# Nanobody substitutions at the interface with DndE

The target is the DNA sulfur modification protein DndE from the Bacteroidota/Chlorobiota group.

Target sequence: MFNSVTTSEKSREIIVQLTNKLALGTENVIARIAFAYSLSKNEKLDLKSIADGKGKLYPAKVLFGDYQEIYLGMLCELYGIKLIDINLPKYVKLHIDHGLEIMAPYANNDGYDFLIRCIQEGLAEV

Starting nanobody (numbered sequentially, like the target): QVKLEESGGGLVQAGRSLRLSCAASEHSVFRFLAGWFRQAPGKERESVAVIFFDAGFTSYADSVKGRFTISRDNAKKTLYLQMNSLKPEDTAVYYCAAQRPGRPGRVSWGQGTQVTVSS

All structures and effects on binding are a model's predictions, presumably reasonable but not measured.

## CDR2 and CDR3 contacts

Trial 1 makes F57I/Q99K in the binder. F57, in CDR2, rests against target L24 and L115, while Q99, in CDR3, contacts S40 and hydrogen-bonds to the C118 backbone. Predicted binding is much weaker. K99 keeps the hydrogen bond, but I57 trades L115 for V29. The lost aromatic surface or the added charge could be responsible.

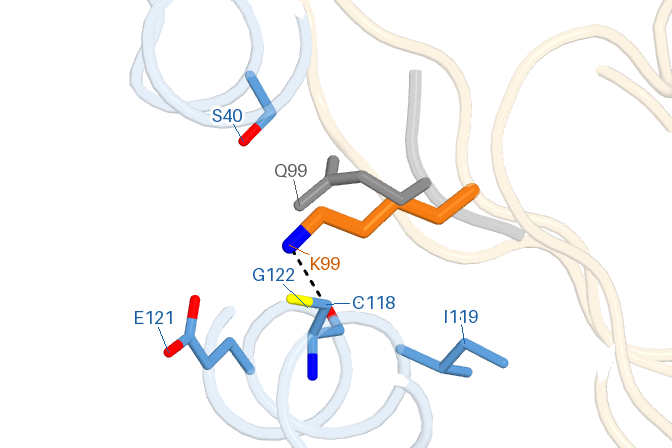
Q99K near target S40, C118 and G122, with the old side chain gray, the new one orange and target residues blue. In every panel, a dashed line is a polar contact in that particular model; the discussion ignores those that don't recur across predictions.

Trial 2, S59R/A97L, replaces small binder residues that lie against target Y112 and L123, respectively. This variant is a far poorer predicted binder, and the model cannot place it reliably. Either larger side chain might crowd the interface.

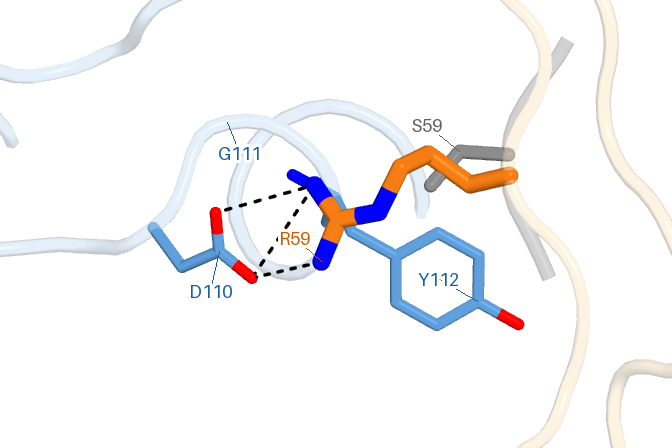
S59R beside target D110, G111 and Y112.

Trial 3 introduces P104S in CDR3, where the proline only grazes target N42. Predicted binding is stronger, and this becomes the working design. The serine makes little contact itself, but binder F32 gains Y71, R106 gains E125, and P101 shifts from A36 and L39 toward I70. Removing the rigid proline may let the loop settle differently.

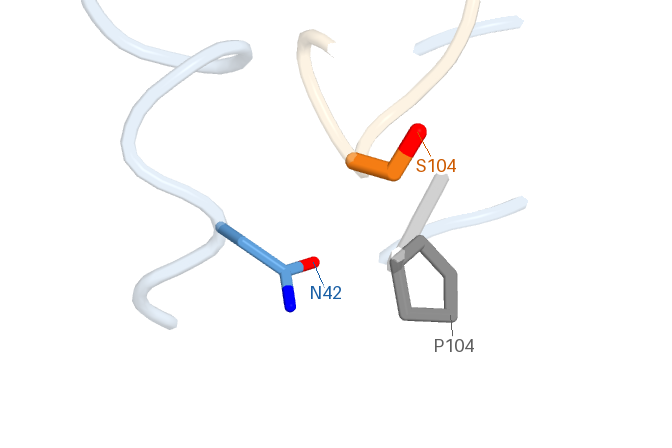
P104S beside target N42.

In trial 4, P101L replaces a CDR3 proline lying against target I70 and M74. Predicted binding is much weaker, with no dependable placement of the binder. The contacts offer no explanation, and the result speaks only for leucine in this sequence context.

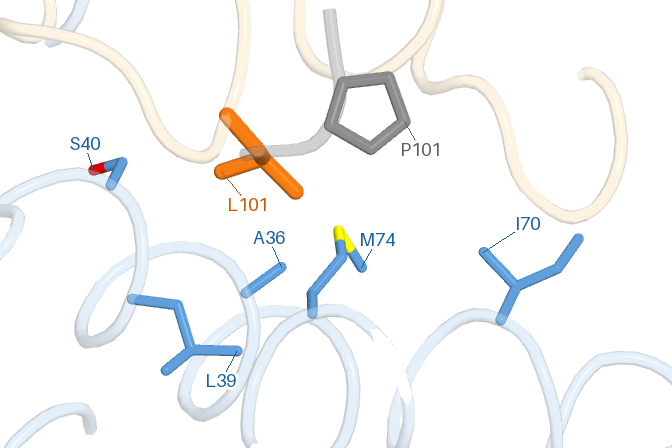
P101L among target A36, L39, S40, I70 and M74.

## CDR2 beside target L24 and V29

Trial 5 combines A55T/F57Y. Binder A55 scarcely reaches target L24 and V29, whereas F57 lies against L24, G111 and L115. The result is a better predicted binder, and both substitutions enter the working design. T55 now contacts V29, plausibly through its methyl group. Y57 retains L24 and L115 and adds a hydrogen bond to the Y112 backbone.

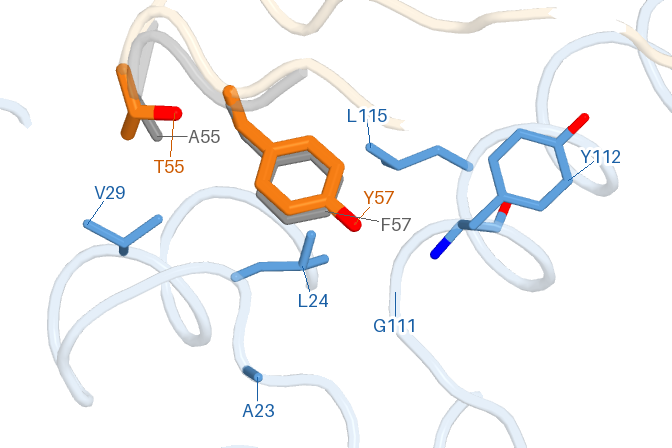
A55T/F57Y near target L24, V29, Y112 and L115.

Trial 6 makes the reversion Y57F, removing the hydroxyl that bonds to the backbone of target Y112. Predicted binding is essentially unchanged. Phenylalanine still covers L24 and L115, so the hydroxyl appears dispensable and A55T probably supplied most of the preceding gain. The working design keeps Y57.

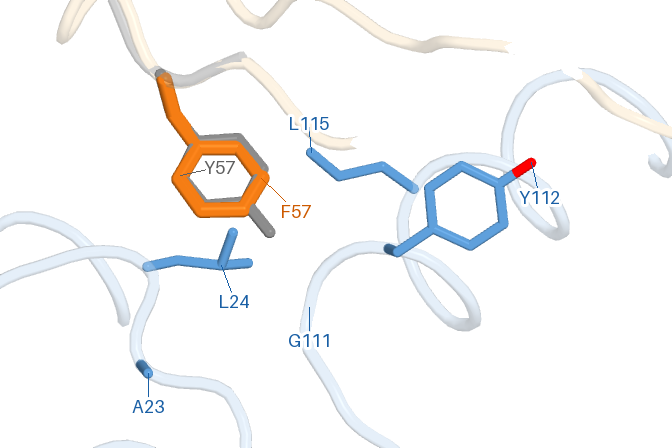
Y57F among target L24, G111, Y112 and L115.

## CDR3 and the target's C-terminal end

Trial 7 makes A97Y/V107L. Binder A97 lightly touches target I119, while V107 rests on I119 and G122 and forms backbone hydrogen bonds with L123 and E125. Predicted binding falls off sharply, and the complex has no reliable arrangement. As in trial 2, position 97 is enlarged, which suggests limited room, although neither trial isolates that change.

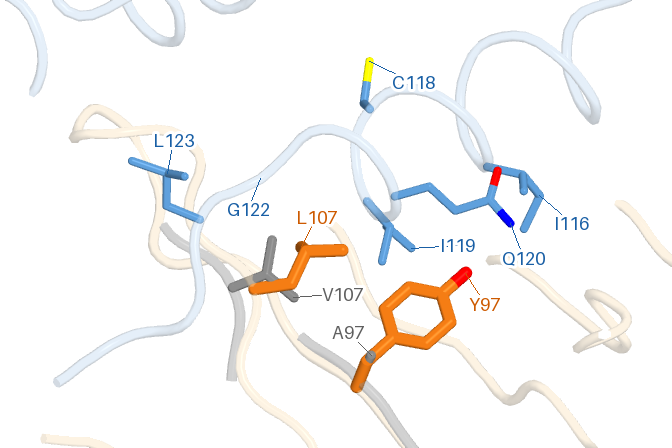
A97Y/V107L near target I119, G122 and L123, with the variant superposed on the earlier pose.

In trial 8, R103S removes a binder arginine that forms a salt bridge with target E125 and a backbone hydrogen bond to E77. Predicted binding stays about the same, and the substitution is not adopted. S103 only brushes E125. Binder F52 gains V29 and L115 as F32 loses A36, Y71 and M74, so these shifts may balance, and the salt bridge seems unnecessary.

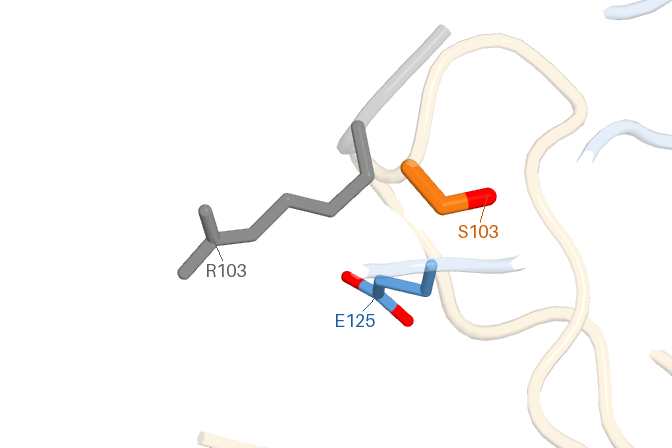
R103S near target E125, with the old binder superposed on the new pose.

Trial 9, A34I/G105M, changes binder residues with only marginal contacts, A34 to target I119 and G105 to S40, G122 and L123. The variant is a much poorer predicted binder. I34 gains nothing, and although M105 reaches M74, the loop loses contacts from P101 to I70, R103 to E77 and S104 to N42. Replacing glycine may distort CDR3, but extra bulk at 34 could also be at fault.

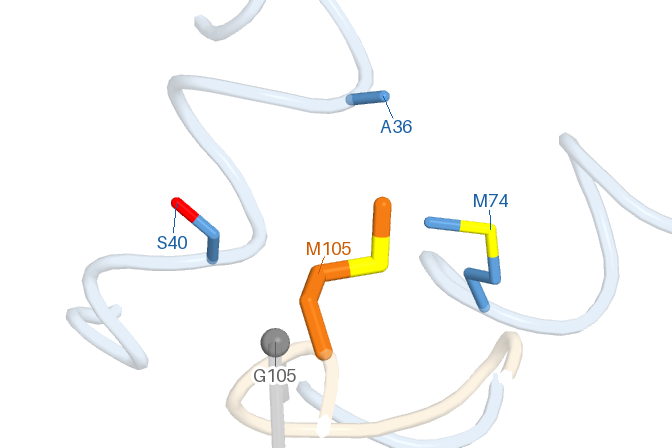
G105M near target A36, S40 and M74.

Trial 10 pairs G102W/V107N. Binder G102 skims target M74 and E77, and V107 lies on I119 and G122 while pairing with the backbone of L123 and E125. Weaker binding is predicted. W102 meets M74, but N107 gives up the valine's nonpolar contacts and bonds to the A124 backbone instead. A polar side chain may suit this spot poorly, though the tryptophan's share is unknown.

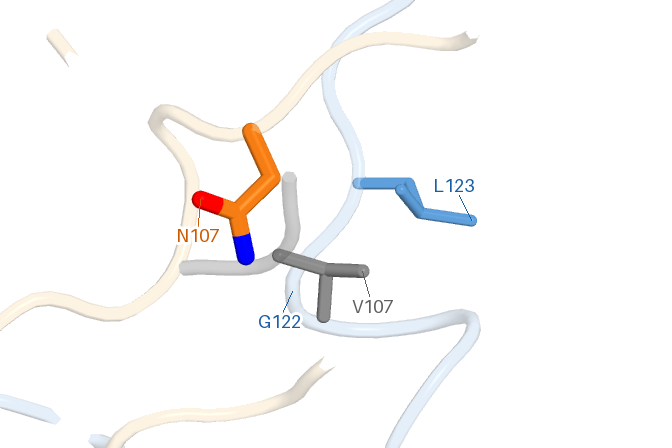
V107N beside target G122 and L123, with the old binder superposed on the new pose.

Trial 11, R103Y, again replaces the binder arginine that engages target E77 and E125. This gives a poorer predicted binder. Y103 makes only glancing contact with N42, M74 and E77, and binder D54 moves from Y71 toward R32. Since serine is tolerated here, the ring's bulk is a likelier cause than the lost charge.

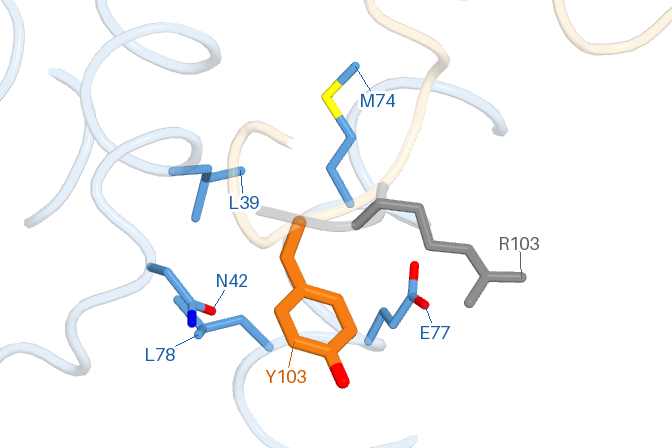
R103Y near target N42, M74 and E77, with the old binder superposed on the new pose.

## CDR2 aromatics and the flanks of CDR3

Trial 12 makes F52Y/F53L in CDR2, where F52 sits against target I33 and F53 just reaches Y67. Predicted binding is far weaker. Y52 keeps I33 and adds a hydrogen bond to Y71, and L53 remains peripheral, but binder F32, P101 and R103 all lose contacts. The hydroxyl may displace neighboring loops, or the ring at 53 may support CDR2.

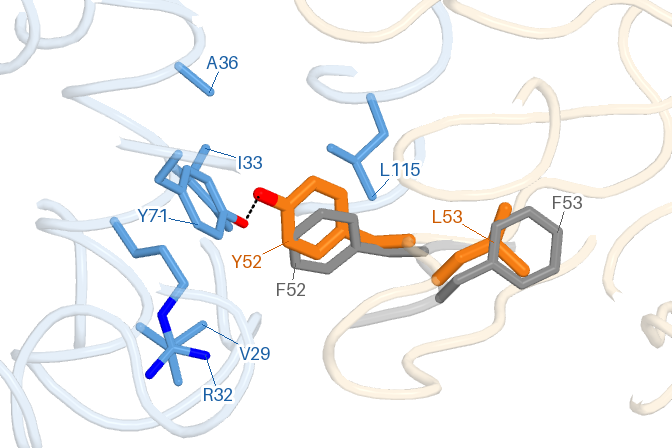
F52Y/F53L with target V29, R32, I33, Y71 and L115.

Trial 13 applies Q99K alone, at a binder glutamine now only loosely touching target S40 and C118. Predicted binding weakens. K99 forms no salt bridge and stays in faint contact with S40, C118 and G122. A charge without a partner may be costly here, which could also account for part of the loss in trial 1.

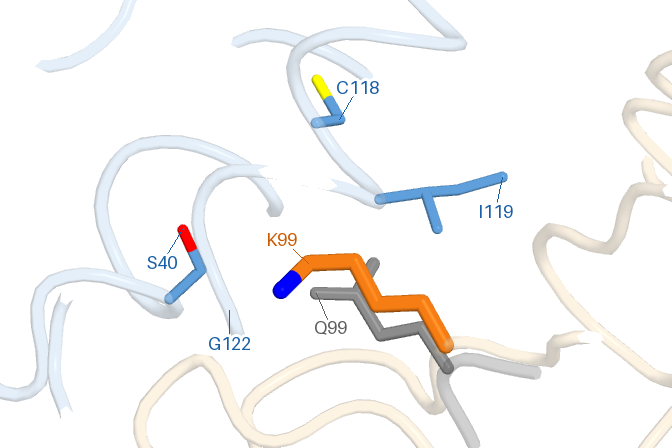
Q99K near target S40, C118, I119 and G122.

In trial 14, F53N replaces the binder ring that skims target Y67. The variant is a poorer predicted binder. N53 touches Y67 just as lightly, so direct contacts do not explain the loss. Together with trial 12, this suggests that phenylalanine may help shape the binder's own loop.

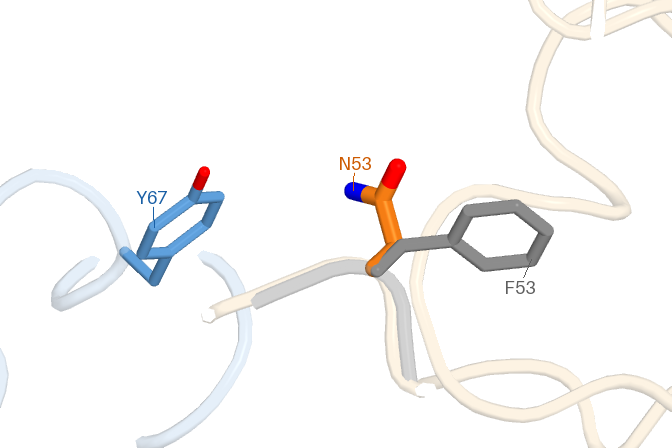
F53N beside target Y67.

Trial 15 makes R106L in CDR3, where the arginine lies along target E125 and hydrogen-bonds to the A124 backbone. Predicted binding is weaker. L106 contacts L123 but loses both earlier interactions. The target's acidic tail probably suits a long, positively charged hydrogen-bond donor better than a hydrocarbon at this position.

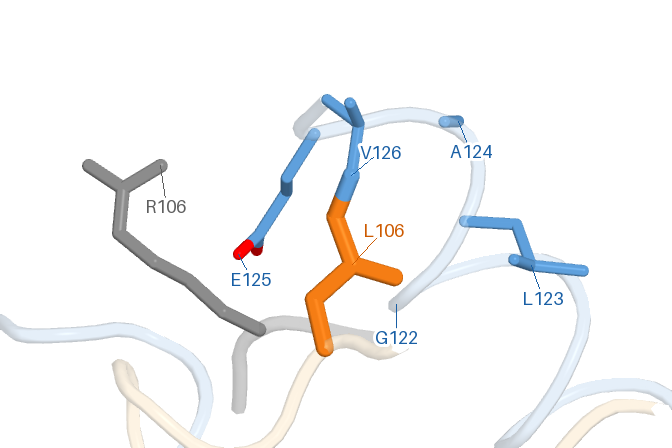
R106L along target residues G122 to V126.

## The tip of CDR3 and its surroundings

Trial 16 combines A34V/R103K. Binder A34 is in slight contact with target I119, and R103 engages E77 and E125. Much weaker binding is predicted, and the model finds no convincing complex. Lysine preserves the charge, and trial 9 also put a branched residue at 34, so suspicion falls on A34V, though it is never tested alone.

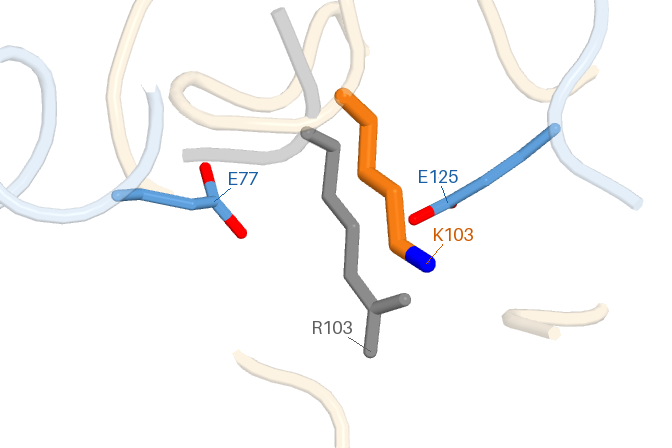
R103K near target E77 and E125, with the variant superposed on the earlier pose.

Trial 17, P101A/G102H, alters the binder proline resting on target I70 and the glycine skimming M74 and E77. Predicted binding is comparable to that of the working design, which is retained. A101 contacts M74 instead of I70, and H102 hardly meets E77. Neither the proline nor the glycine appears essential.

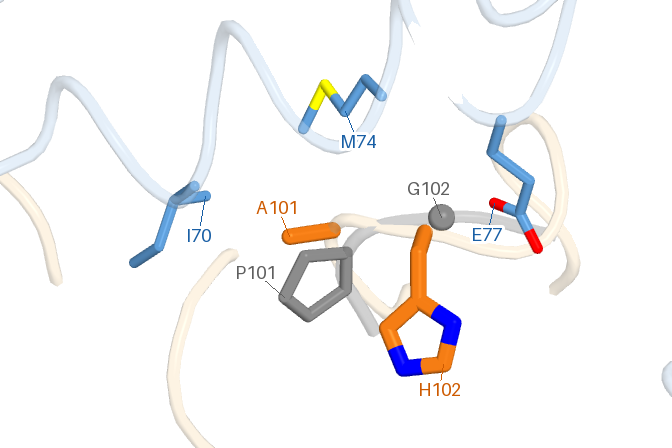
P101A/G102H near target I70, M74 and E77.

Trial 18 joins P101L/R103S, replacing the binder proline on target I70 and the arginine that engages E77 and E125. Predicted binding is stronger, and both substitutions are kept. L101 spreads across Y67, I70 and Y71, while S103 makes little contact. As in trial 8, binder F52 gains V29 and L115 while F32 loses its contacts.

R103S alone is neutral, so the gain probably comes from leucine covering this aromatic and aliphatic patch. Yet P101L does badly in trial 4. The smaller residue at 103 may let the loop accommodate it, although A55T/F57Y also distinguishes the two backgrounds.

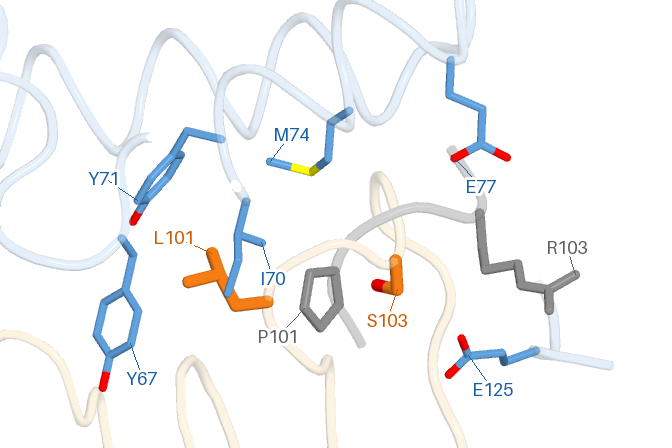
P101L/R103S with target Y67, I70, Y71, M74, E77 and E125.

## The interface as a whole

The best design carries A55T/F57Y/P101L/R103S/P104S. It is a far better predicted binder than the starting nanobody, and its interface is modelled with confidence.

Final sequence: QVKLEESGGGLVQAGRSLRLSCAASEHSVFRFLAGWFRQAPGKERESVAVIFFDTGYTSYADSVKGRFTISRDNAKKTLYLQMNSLKPEDTAVYYCAAQRLGSSGRVSWGQGTQVTVSS

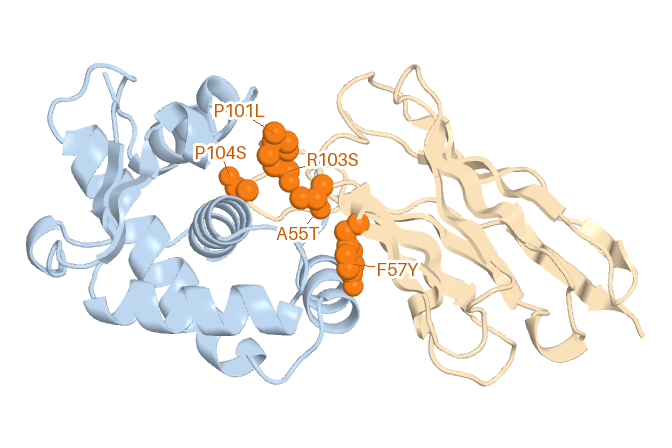
The final complex, with the target pale blue, the binder pale orange and side chains that differ from the start as orange spheres.

The predictions favor broad nonpolar coverage of target Y112, L115, I116 and I119, supplied by binder L33, F37 and V50, with S47 hydrogen-bonding to Y112. These positions are never varied, so their importance is inferred from contacts alone. In CDR2, the favored pattern is phenylalanine at 52 and 53, threonine at 55 against target V29, and either aromatic tested at 57 over L24 and L115. Binder D54 forms a salt bridge with target R32.

In CDR3, the predictions favor leucine at 101 against target Y67, I70 and Y71, in the company of serines at 103 and 104. Binder R100 and R106 meet target E125, and V107 combines contact with I119 and backbone pairing along the target's tail.

Single substitutions argue against lysine at 99, tyrosine at 103, asparagine at 53 and leucine at 106. Larger residues at 34, 59, 97 and 105, and replacements for V107, are also best avoided, though that evidence comes only from paired changes. An added hydrogen bond or salt bridge is no guarantee of stronger predicted binding, and a side chain's value can depend on the rest of the sequence.